# Substitutions in a nanobody designed against a bacterial DNA polymerase beta domain-containing protein

The binder covers a surface on a bacterial DNA polymerase beta domain-containing protein where strands bearing acidic and valine side chains meet helices and loops rich in nonpolar residues. All structures and effects on binding described here come from computer prediction, and none from experiment.

Target sequence: MKLEHYPSEKLKKEILASIAKHLSIENYRVFFFGSRVTGKNTERSDIDVGIEGPHAIPGHILMDIQDDLSELRMLYKIEVVDFAAVGEKFRSVVGSDREFITVH

Starting nanobody sequence: EVQLVESGGGLVQTGGSLRLSCTASGSISNFYYMGWYRQVPGTQYELVAGIILSRFASYEDSVKGRFTISRDNAKNTLYLQMNSLKPEDTGMYYCAGRSYGADGWSWGQGTQVTVSS

Predicted starting complex, target first:
């Protein structure tokens, strides 16, 4: 993914650490998606993060993850999406344009 | 609890257009996924169009090229622009979404769309 003013490896570690506070991360895939992965981004584009596990993440846990990621001191807005909660057609639309953070 | 309210349904002739709106009582930006669903009574709900955040849209094959979903967080509103309407588009249209902090779907009350021959 393209990231102009922040080390991408540092960002990946911070994202995984924030998620791991709330979930047993071994059961989830975490990935970047959206314009920063496709290269259609601007310098002001959001950072889109997907989380996909076997079941939808409980709503209070997903909110805590989003809140923790919003507390990161950086120029970019990070938005998290629970892909287990969205329909299969969305997984198809985003499917090949993912950059995985987790290695499984 | 965020409430969703649809509007903009009505009676229109074949080939006509309608624009549906869905407003939220709280911040619509709390929804990471929203969509429009339709139903003829006695049938299953059909996903018409959905949007992740404000930018990743997907459409049912029968409406592609005719319908456009969009989301305006500043106006706190989800839209469905429906063009080239056909009688088979007739049904009750519902706004629905998944938000942070909730374990299930939020649904609106529905708005009727009727397309006459």
């Amino acid at each position: 993914m393209k990231l102009e003013h922040y080390p991408s490896e540092k960002l990946k570690k911070e994202i995984l650490a924030s998620i791991a506070k709330h979930l047993s991360i071994e059961n989830y895939r975490v990935f970047f998606f959206g314009s920063r992965v496709t290269g259609k981004n601007t310098e002001r584009s959001d950072i889109d993060v997907g989380i996909e596990g076997p079941h939808a993440i409980p709503g209070h846990i997903l909110m805590d993850i989003q809140d923790d990621l919003s507390e990161l001191r950086m120029l970019y807005k990070i938005e998290v999406v629970d892909f287990a909660a969205v329909g299969e057609k969305f997984r198809s639309v985003v499917g090949s344009d993912r950059e995985f953070i987790t290695v499984h | 609890e965020v409430q969703l309210v649809e509007s903009g349904g009505g009676l229109v002739q074949t080939g006509g257009s309608l624009r549906l709106s869905c407003t939220a009582s709280g911040s619509i930006s709390n929804f990471y996924y929203m969509g429009w669903y339709r139903q003829v009574p006695g049938t299953q709900y059909e996903l018409v169009a959905g949007i992740i955040l404000s930018r990743f849209a997907s459409y049912e094959d029968s409406v592609k090229g005719r319908f456009t979903i969009s989301r305006d967080n500043a106006k706190n509103t989800l839209y469905l622009q429906m063009n080239s309407l056909k009688p088979e588009d007739t049904g009750m249209y519902y706004c629905a979404g998944r938000s942070y902090g909730a374990d299930g779907w939020s649904w609106g009350q529905g708005t009727q769309v009727t397309v006459s021959s």

Residues are numbered sequentially along each chain, without an antibody numbering scheme. Every substitution is in the binder, and each round is compared with the parent sequence, the best design up to that point.

## Round 1: S58K and Y59A

In CDR2, S58 rests against target F90, while Y59 only grazes target K89. The variant comes out far behind in the prediction and is dropped. It has no reliable docked position. The new lysine may be repelled by K89, or losing the tyrosine may unsettle CDR2.

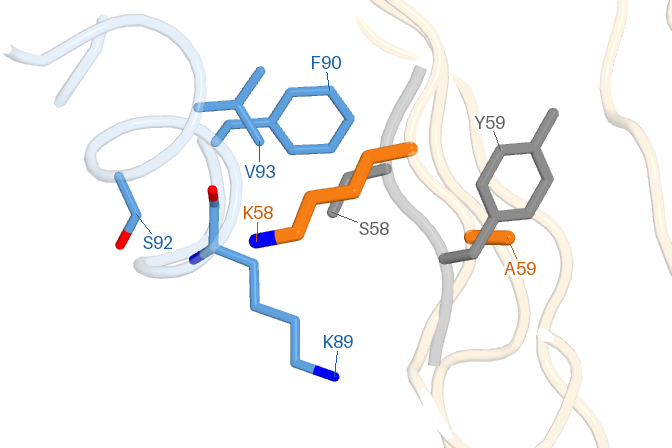
S58K and Y59A laid onto the parent's pose near target K89, F90, S92 and V93, with old side chains gray, new ones orange and target residues blue. Dashes in these pictures mark polar contacts in a single prediction; the text counts only contacts that most of the models share.

## Round 2: Y32N and L53Y

Y32 in CDR1 lies against target L62, V81, D82 and A85, and L53 in CDR2 meets target E79 and V81. Predicted binding is much worse, so the parent sequence stays. The model cannot place this variant with confidence. Asparagine probably covers the nonpolar patch poorly, and tyrosine may be too bulky at 53.

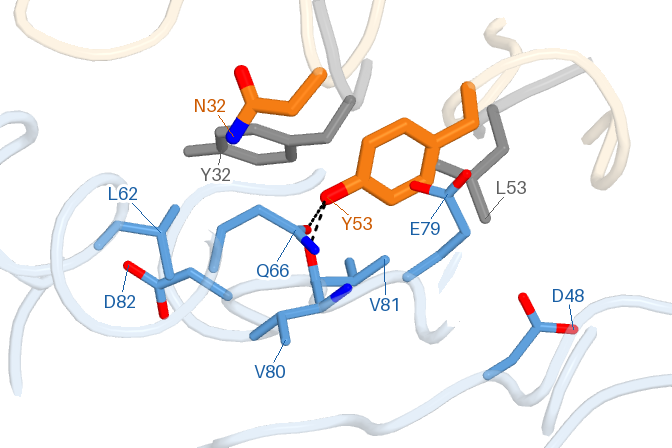
Y32N and L53Y with target residues including L62, E79, V81 and D82.

## Round 3: Y100F and G101N

In CDR3, Y100 contacts target L62, M63, Q66 and V80, hydrogen bonding to Q66 and the V80 backbone. G101 shares a backbone hydrogen bond with target G59. The pair falls far behind in the prediction and is discarded. No dependable complex emerges. Removing the tyrosine hydroxyl and crowding a close backbone approach could both contribute.

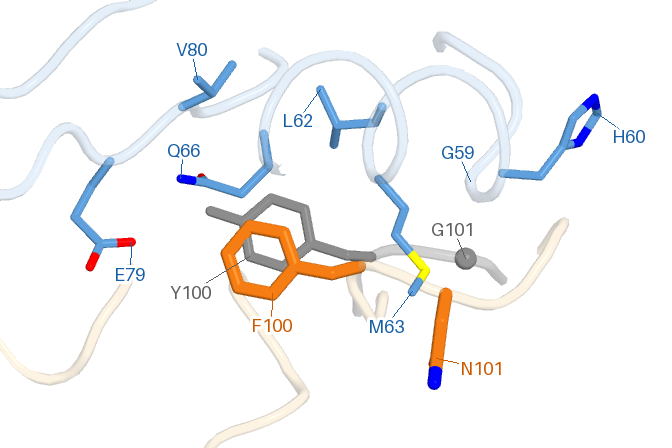
Y100F and G101N with target residues including G59, L62, M63, Q66 and V80.

## Round 4: G101H and D103G

Both G101 and D103 hydrogen bond to the backbone of target G59. This variant is predicted to bind worse and is not kept. Its placement is uncertain, but histidine may obstruct the approach to the helix, while glycine lacks aspartate's hydrogen-bonding side chain.

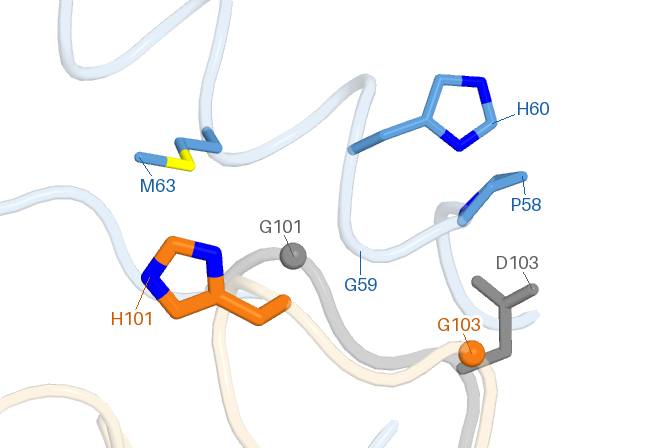
G101H and D103G beside target P58, G59, H60 and M63.

## Round 5: Y32N and R55N

Y32 covers the patch around target L62 and V81, and R55 in CDR2 forms salt bridges with target D46, D48 and E79. The parent sequence remains far ahead in the prediction. The variant finds no convincing pose, plausibly because it gives up both an aromatic ring and the positive charge facing the acidic cluster.

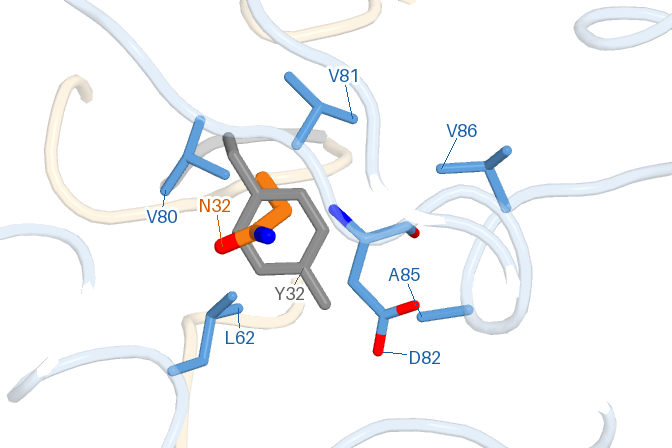
Y32N laid onto the parent's pose near target L62, V80, V81, D82, A85 and V86.

## Round 6: Y33F and S58N

Y33 in CDR1 sits against target V86 and F90, and S58 also touches F90. The variant is predicted to bind better and becomes the parent sequence. Binder F33 keeps the tyrosine's contacts, N58 reaches target V93 as well as F90, and framework L47 now meets F90. Fuller coverage of this nonpolar patch may explain the gain, though neither substitution is tested alone.

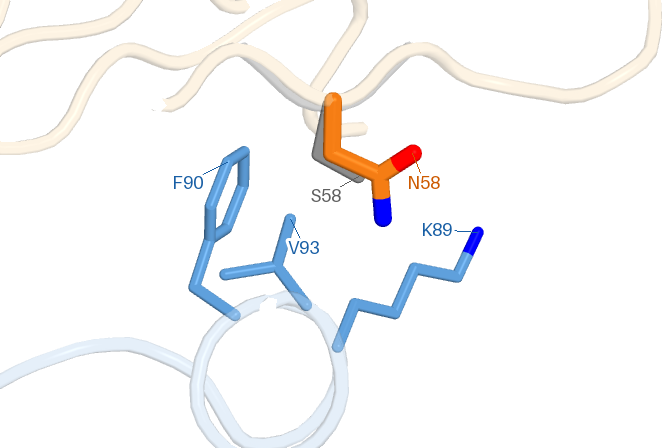
S58N beside target K89, F90 and V93.

## Round 7: G50D and R55K

G50 in CDR2 just brushes target F90, while R55 pairs with the acidic cluster. Predicted binding becomes much worse, and neither change is retained. K55 preserves the salt bridges, but D50 finds no steady partner. Binder F33 and L47 lose F90, although F56 gains it, and I52 shifts from target F83 to V86. A carboxylate beside the nonpolar patch is the likelier cause.

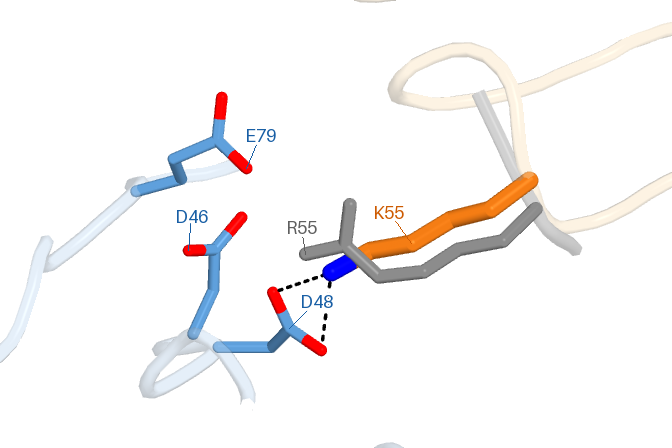
R55K beside target D46, D48 and E79.

## Round 8: F33L and L53F

Binder F33 contacts target V86 and F90, and L53 contacts target E79 and V81. The variant comes out behind in the prediction and is set aside. F53 keeps the same partners, while L33 trades F90 for A85. Binder Y32 loses target D82 and A85, and I52 loses F83, suggesting that the new shapes disturb neighboring packing.

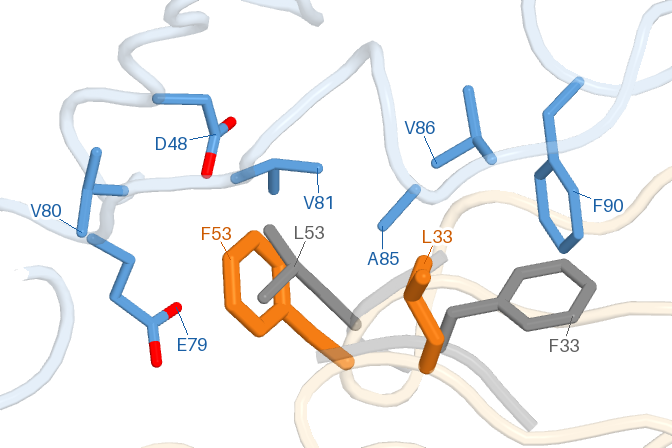
F33L and L53F with target residues including E79, V81, A85, V86 and F90.

## Round 9: Y32L and F33Y

Y32 now spans target L62, V81, D82, A85 and V86, with binder F33 against V86 and F90. The pair is predicted to bind much worse and is dropped. No trustworthy pose is found. Since the starting design docks with Y33, suspicion falls mainly on replacing the broad ring at 32 with leucine.

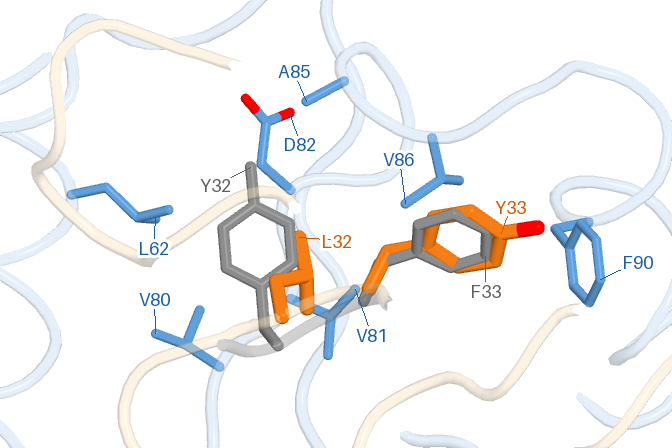
Y32L and F33Y laid onto the parent's pose near target residues including L62, V81, V86 and F90.

## Round 10: L53K and Y100F

L53 lies on target E79 and V81, and Y100 hydrogen bonds to target Q66 and V80. The prediction puts this variant behind, leaving the parent sequence unchanged. K53 forms a salt bridge with E79 but leaves V81, and R55 loses its own bridge to E79. F100 loses the hydrogen bonds and the M63 contact. The lysine appears merely to take over an existing charge pair while other interactions disappear.

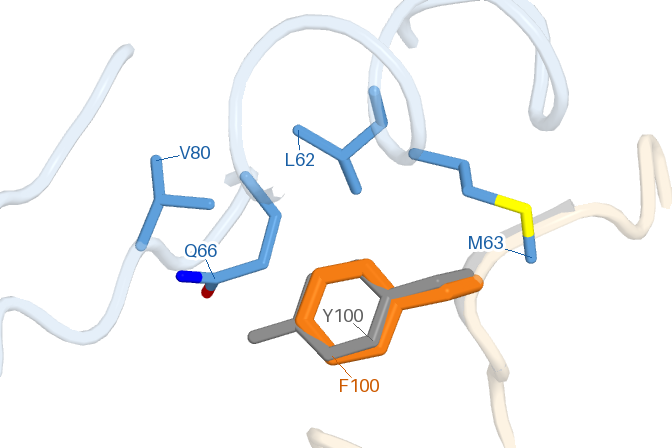
Y100F beside target L62, M63, Q66 and V80.

## Round 11: I51S and A102G

I51 in CDR2 and A102 in CDR3 only skim target F90 and G59, respectively. Binding is predicted to be worse, so both are left as they were. The new residues remain marginal, but binder F56 loses target D48 and Y100 loses its hydrogen bond to Q66. Smaller side chains may support the loops less well.

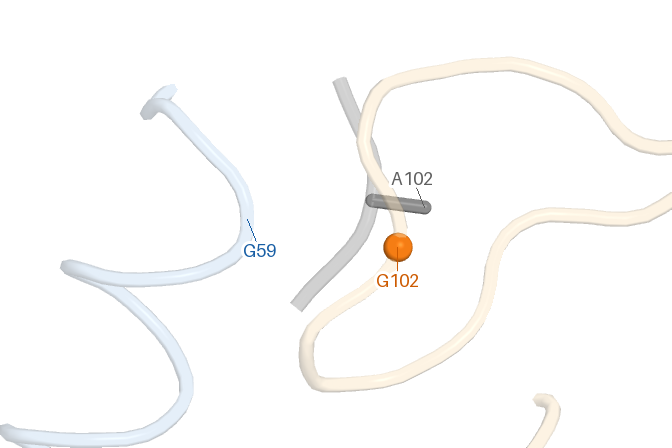
A102G beside target G59.

## Round 12: N58L and Y100F

N58 touches target F90 and V93, while Y100 bonds to target Q66 and the V80 backbone. This combination comes out far behind in the prediction and is abandoned. It cannot be docked reliably. The missing hydroxyl may matter again, but F100 still docks in round 10, so leucine at 58 may add to the loss.

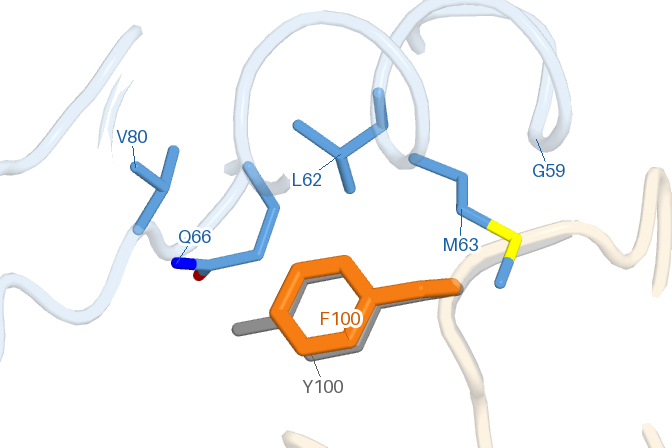
Y100F with target G59, L62, M63, Q66 and V80.

## Round 13: F33W and A57V

Binder F33 rests on target V86 and F90, and A57 in CDR2 lightly touches F90 and V93. The variant is predicted to bind worse and is not carried forward. W33 keeps the same partners, and V57 only grazes F90. D103 gains hydrogen bonds to target H60, but Y100 loses its bond to Q66. Added bulk may shift the binder slightly.

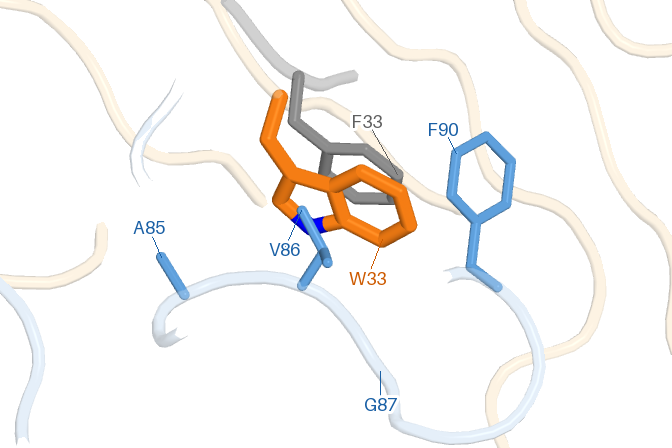
F33W beside target A85, V86, G87 and F90.

## Round 14: F33G and A102L

Binder F33 lies against target V86 and F90, whereas A102 hardly reaches target G59. The variant comes out far ahead in the prediction and is adopted as the parent sequence. G33 and L102 themselves make little contact. Elsewhere, binder L47 gains target K89, I52 gains V86 and F56 gains V93, while Y32 loses A85, I52 loses F83 and N58 loses F90. Removing the ring may let the binder settle differently, but the contacts do not explain so large a gain or assign it to either substitution.

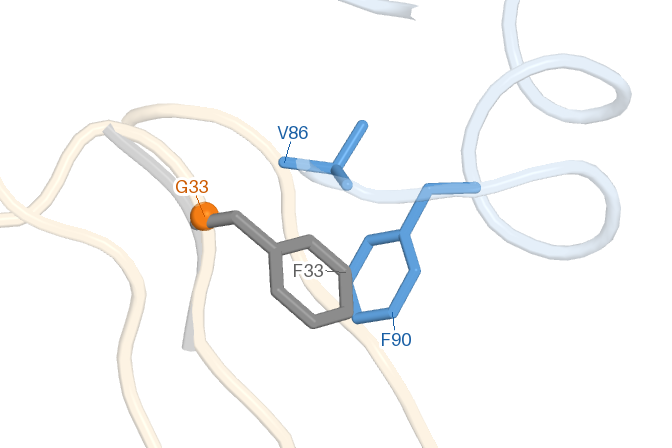
F33G beside target V86 and F90.

## Round 15: F56W and R98F

F56 in CDR2 contacts target F33, G34, D48 and V93. R98 in CDR3 touches target A85 and V86 and hydrogen bonds to the A85 backbone. Predicted binding is much worse, and the parent sequence stands. W56 exchanges D48 for V94, F98 keeps only nonpolar contact with A85, and binder I52 and W105 both lose V86. The lost hydrogen bond and the larger ring may together loosen the fit.

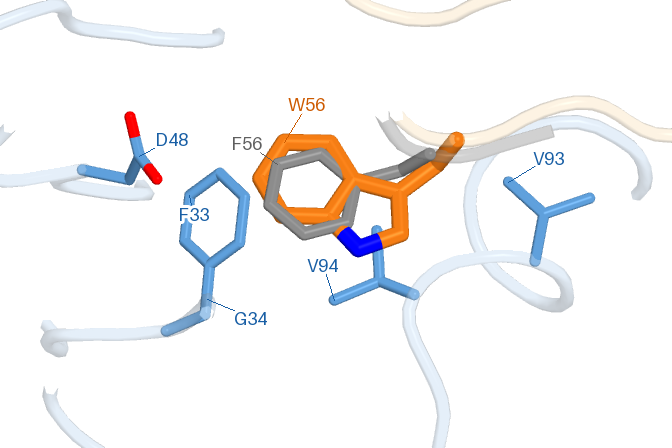
F56W beside target F33, G34, D48, V93 and V94.

## Round 16: I51T and F56M

I51 has only a glancing contact with target F90, while F56 sits among target F33, G34, D48 and V93. The pair lands far behind in the prediction and is dropped. Its docking is unresolved. Flexible methionine may replace the flat ring poorly, and threonine may weaken the support beneath CDR2.

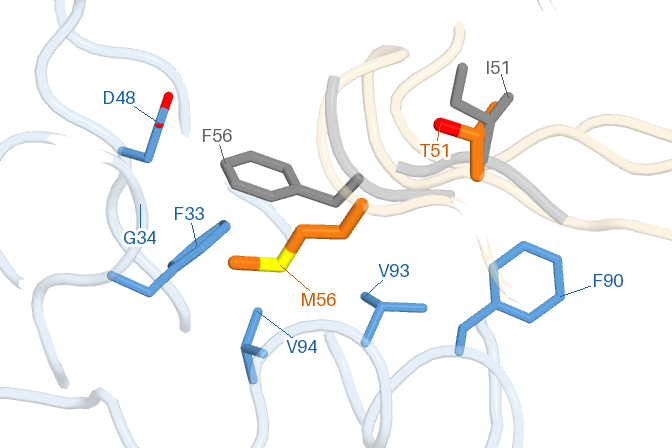
I51T and F56M laid onto the parent's pose near target residues including F33, G34, F90 and V93.

## Round 17: G33A and N58W

G33 scarcely reaches target V86, and N58 touches target V93 and hydrogen bonds to the K89 backbone. The variant is predicted to bind better and takes over as the parent sequence. A33 contacts target F90, W58 lies against K89 and V93, and binder W105 gains a hydrogen bond to the A85 backbone. Binder Y32, I52 and R98 lose V86. The methyl group and broad indole plausibly cover the helix more closely.

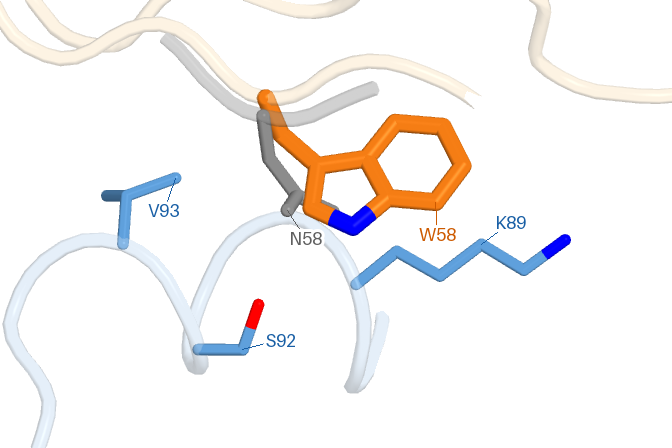
N58W beside target K89, S92 and V93.

## Round 18: G50S and Y100M

G50 is at the edge of target F90, and Y100 combines packing with hydrogen bonds to target Q66 and V80. The variant comes out behind in the prediction and is not kept. S50 now contacts F90, and M100 retains the tyrosine's packing partners without its hydrogen bonds. Their loss is the likelier cause, consistent with the Y100F variants.

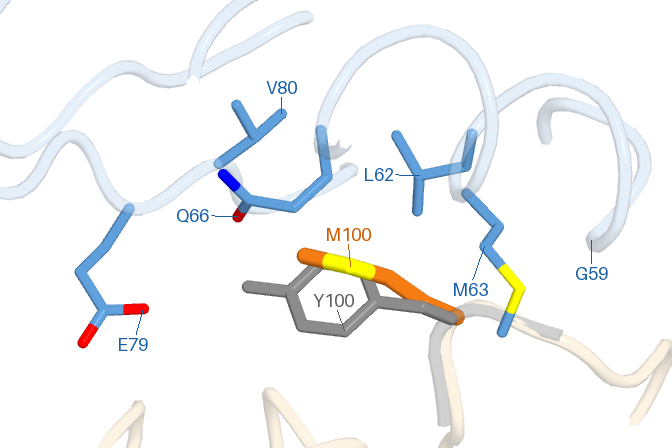
Y100M with target G59, L62, M63, Q66, E79 and V80.

## The resulting design

The best design comes from round 17 and differs from the start by Y33A, S58W and A102L. It is predicted to bind much better than the starting nanobody, with a confidently modelled interface.

Final nanobody sequence: EVQLVESGGGLVQTGGSLRLSCTASGSISNFYAMGWYRQVPGTQYELVAGIILSRFAWYEDSVKGRFTISRDNAKNTLYLQMNSLKPEDTGMYYCAGRSYGLDGWSWGQGTQVTVSS

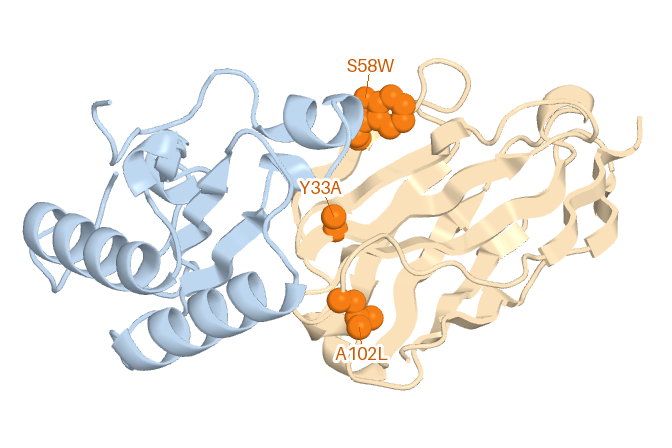
The whole final complex, with the target pale blue, the binder pale orange and side chains that differ from the start as orange spheres.

## What the predictions favor on this target

Because substitutions come in pairs, preferences at single positions are inferences. The predictions favor tyrosine at binder position 32, over target L62 and V81, and at 100, where it both packs and hydrogen bonds to target Q66 and V80. Binder G101 and D103 suit the close approach to target G59. The acidic cluster is served by a positive charge at 55, with R55 pairing with target D48 in the final design. Binder L53 covers target V81, and F56 fits against target F33 and G34.

Around target K89, F90 and V93, the favored arrangement is a small residue at binder position 33 and tryptophan at 58, supported by L47 and I52. Binder R98 and W105 engage target A85. Leucine at 102 accompanies the largest predicted gain, with no clear contact role.

The predictions argue against removing the ring at 32 or the hydroxyl at 100, enlarging G101, and placing an acid at 50 beside target F90. They also disfavor the replacements tried at 53, 56 and 98, lysine or leucine at 58, and small polar residues in place of I51.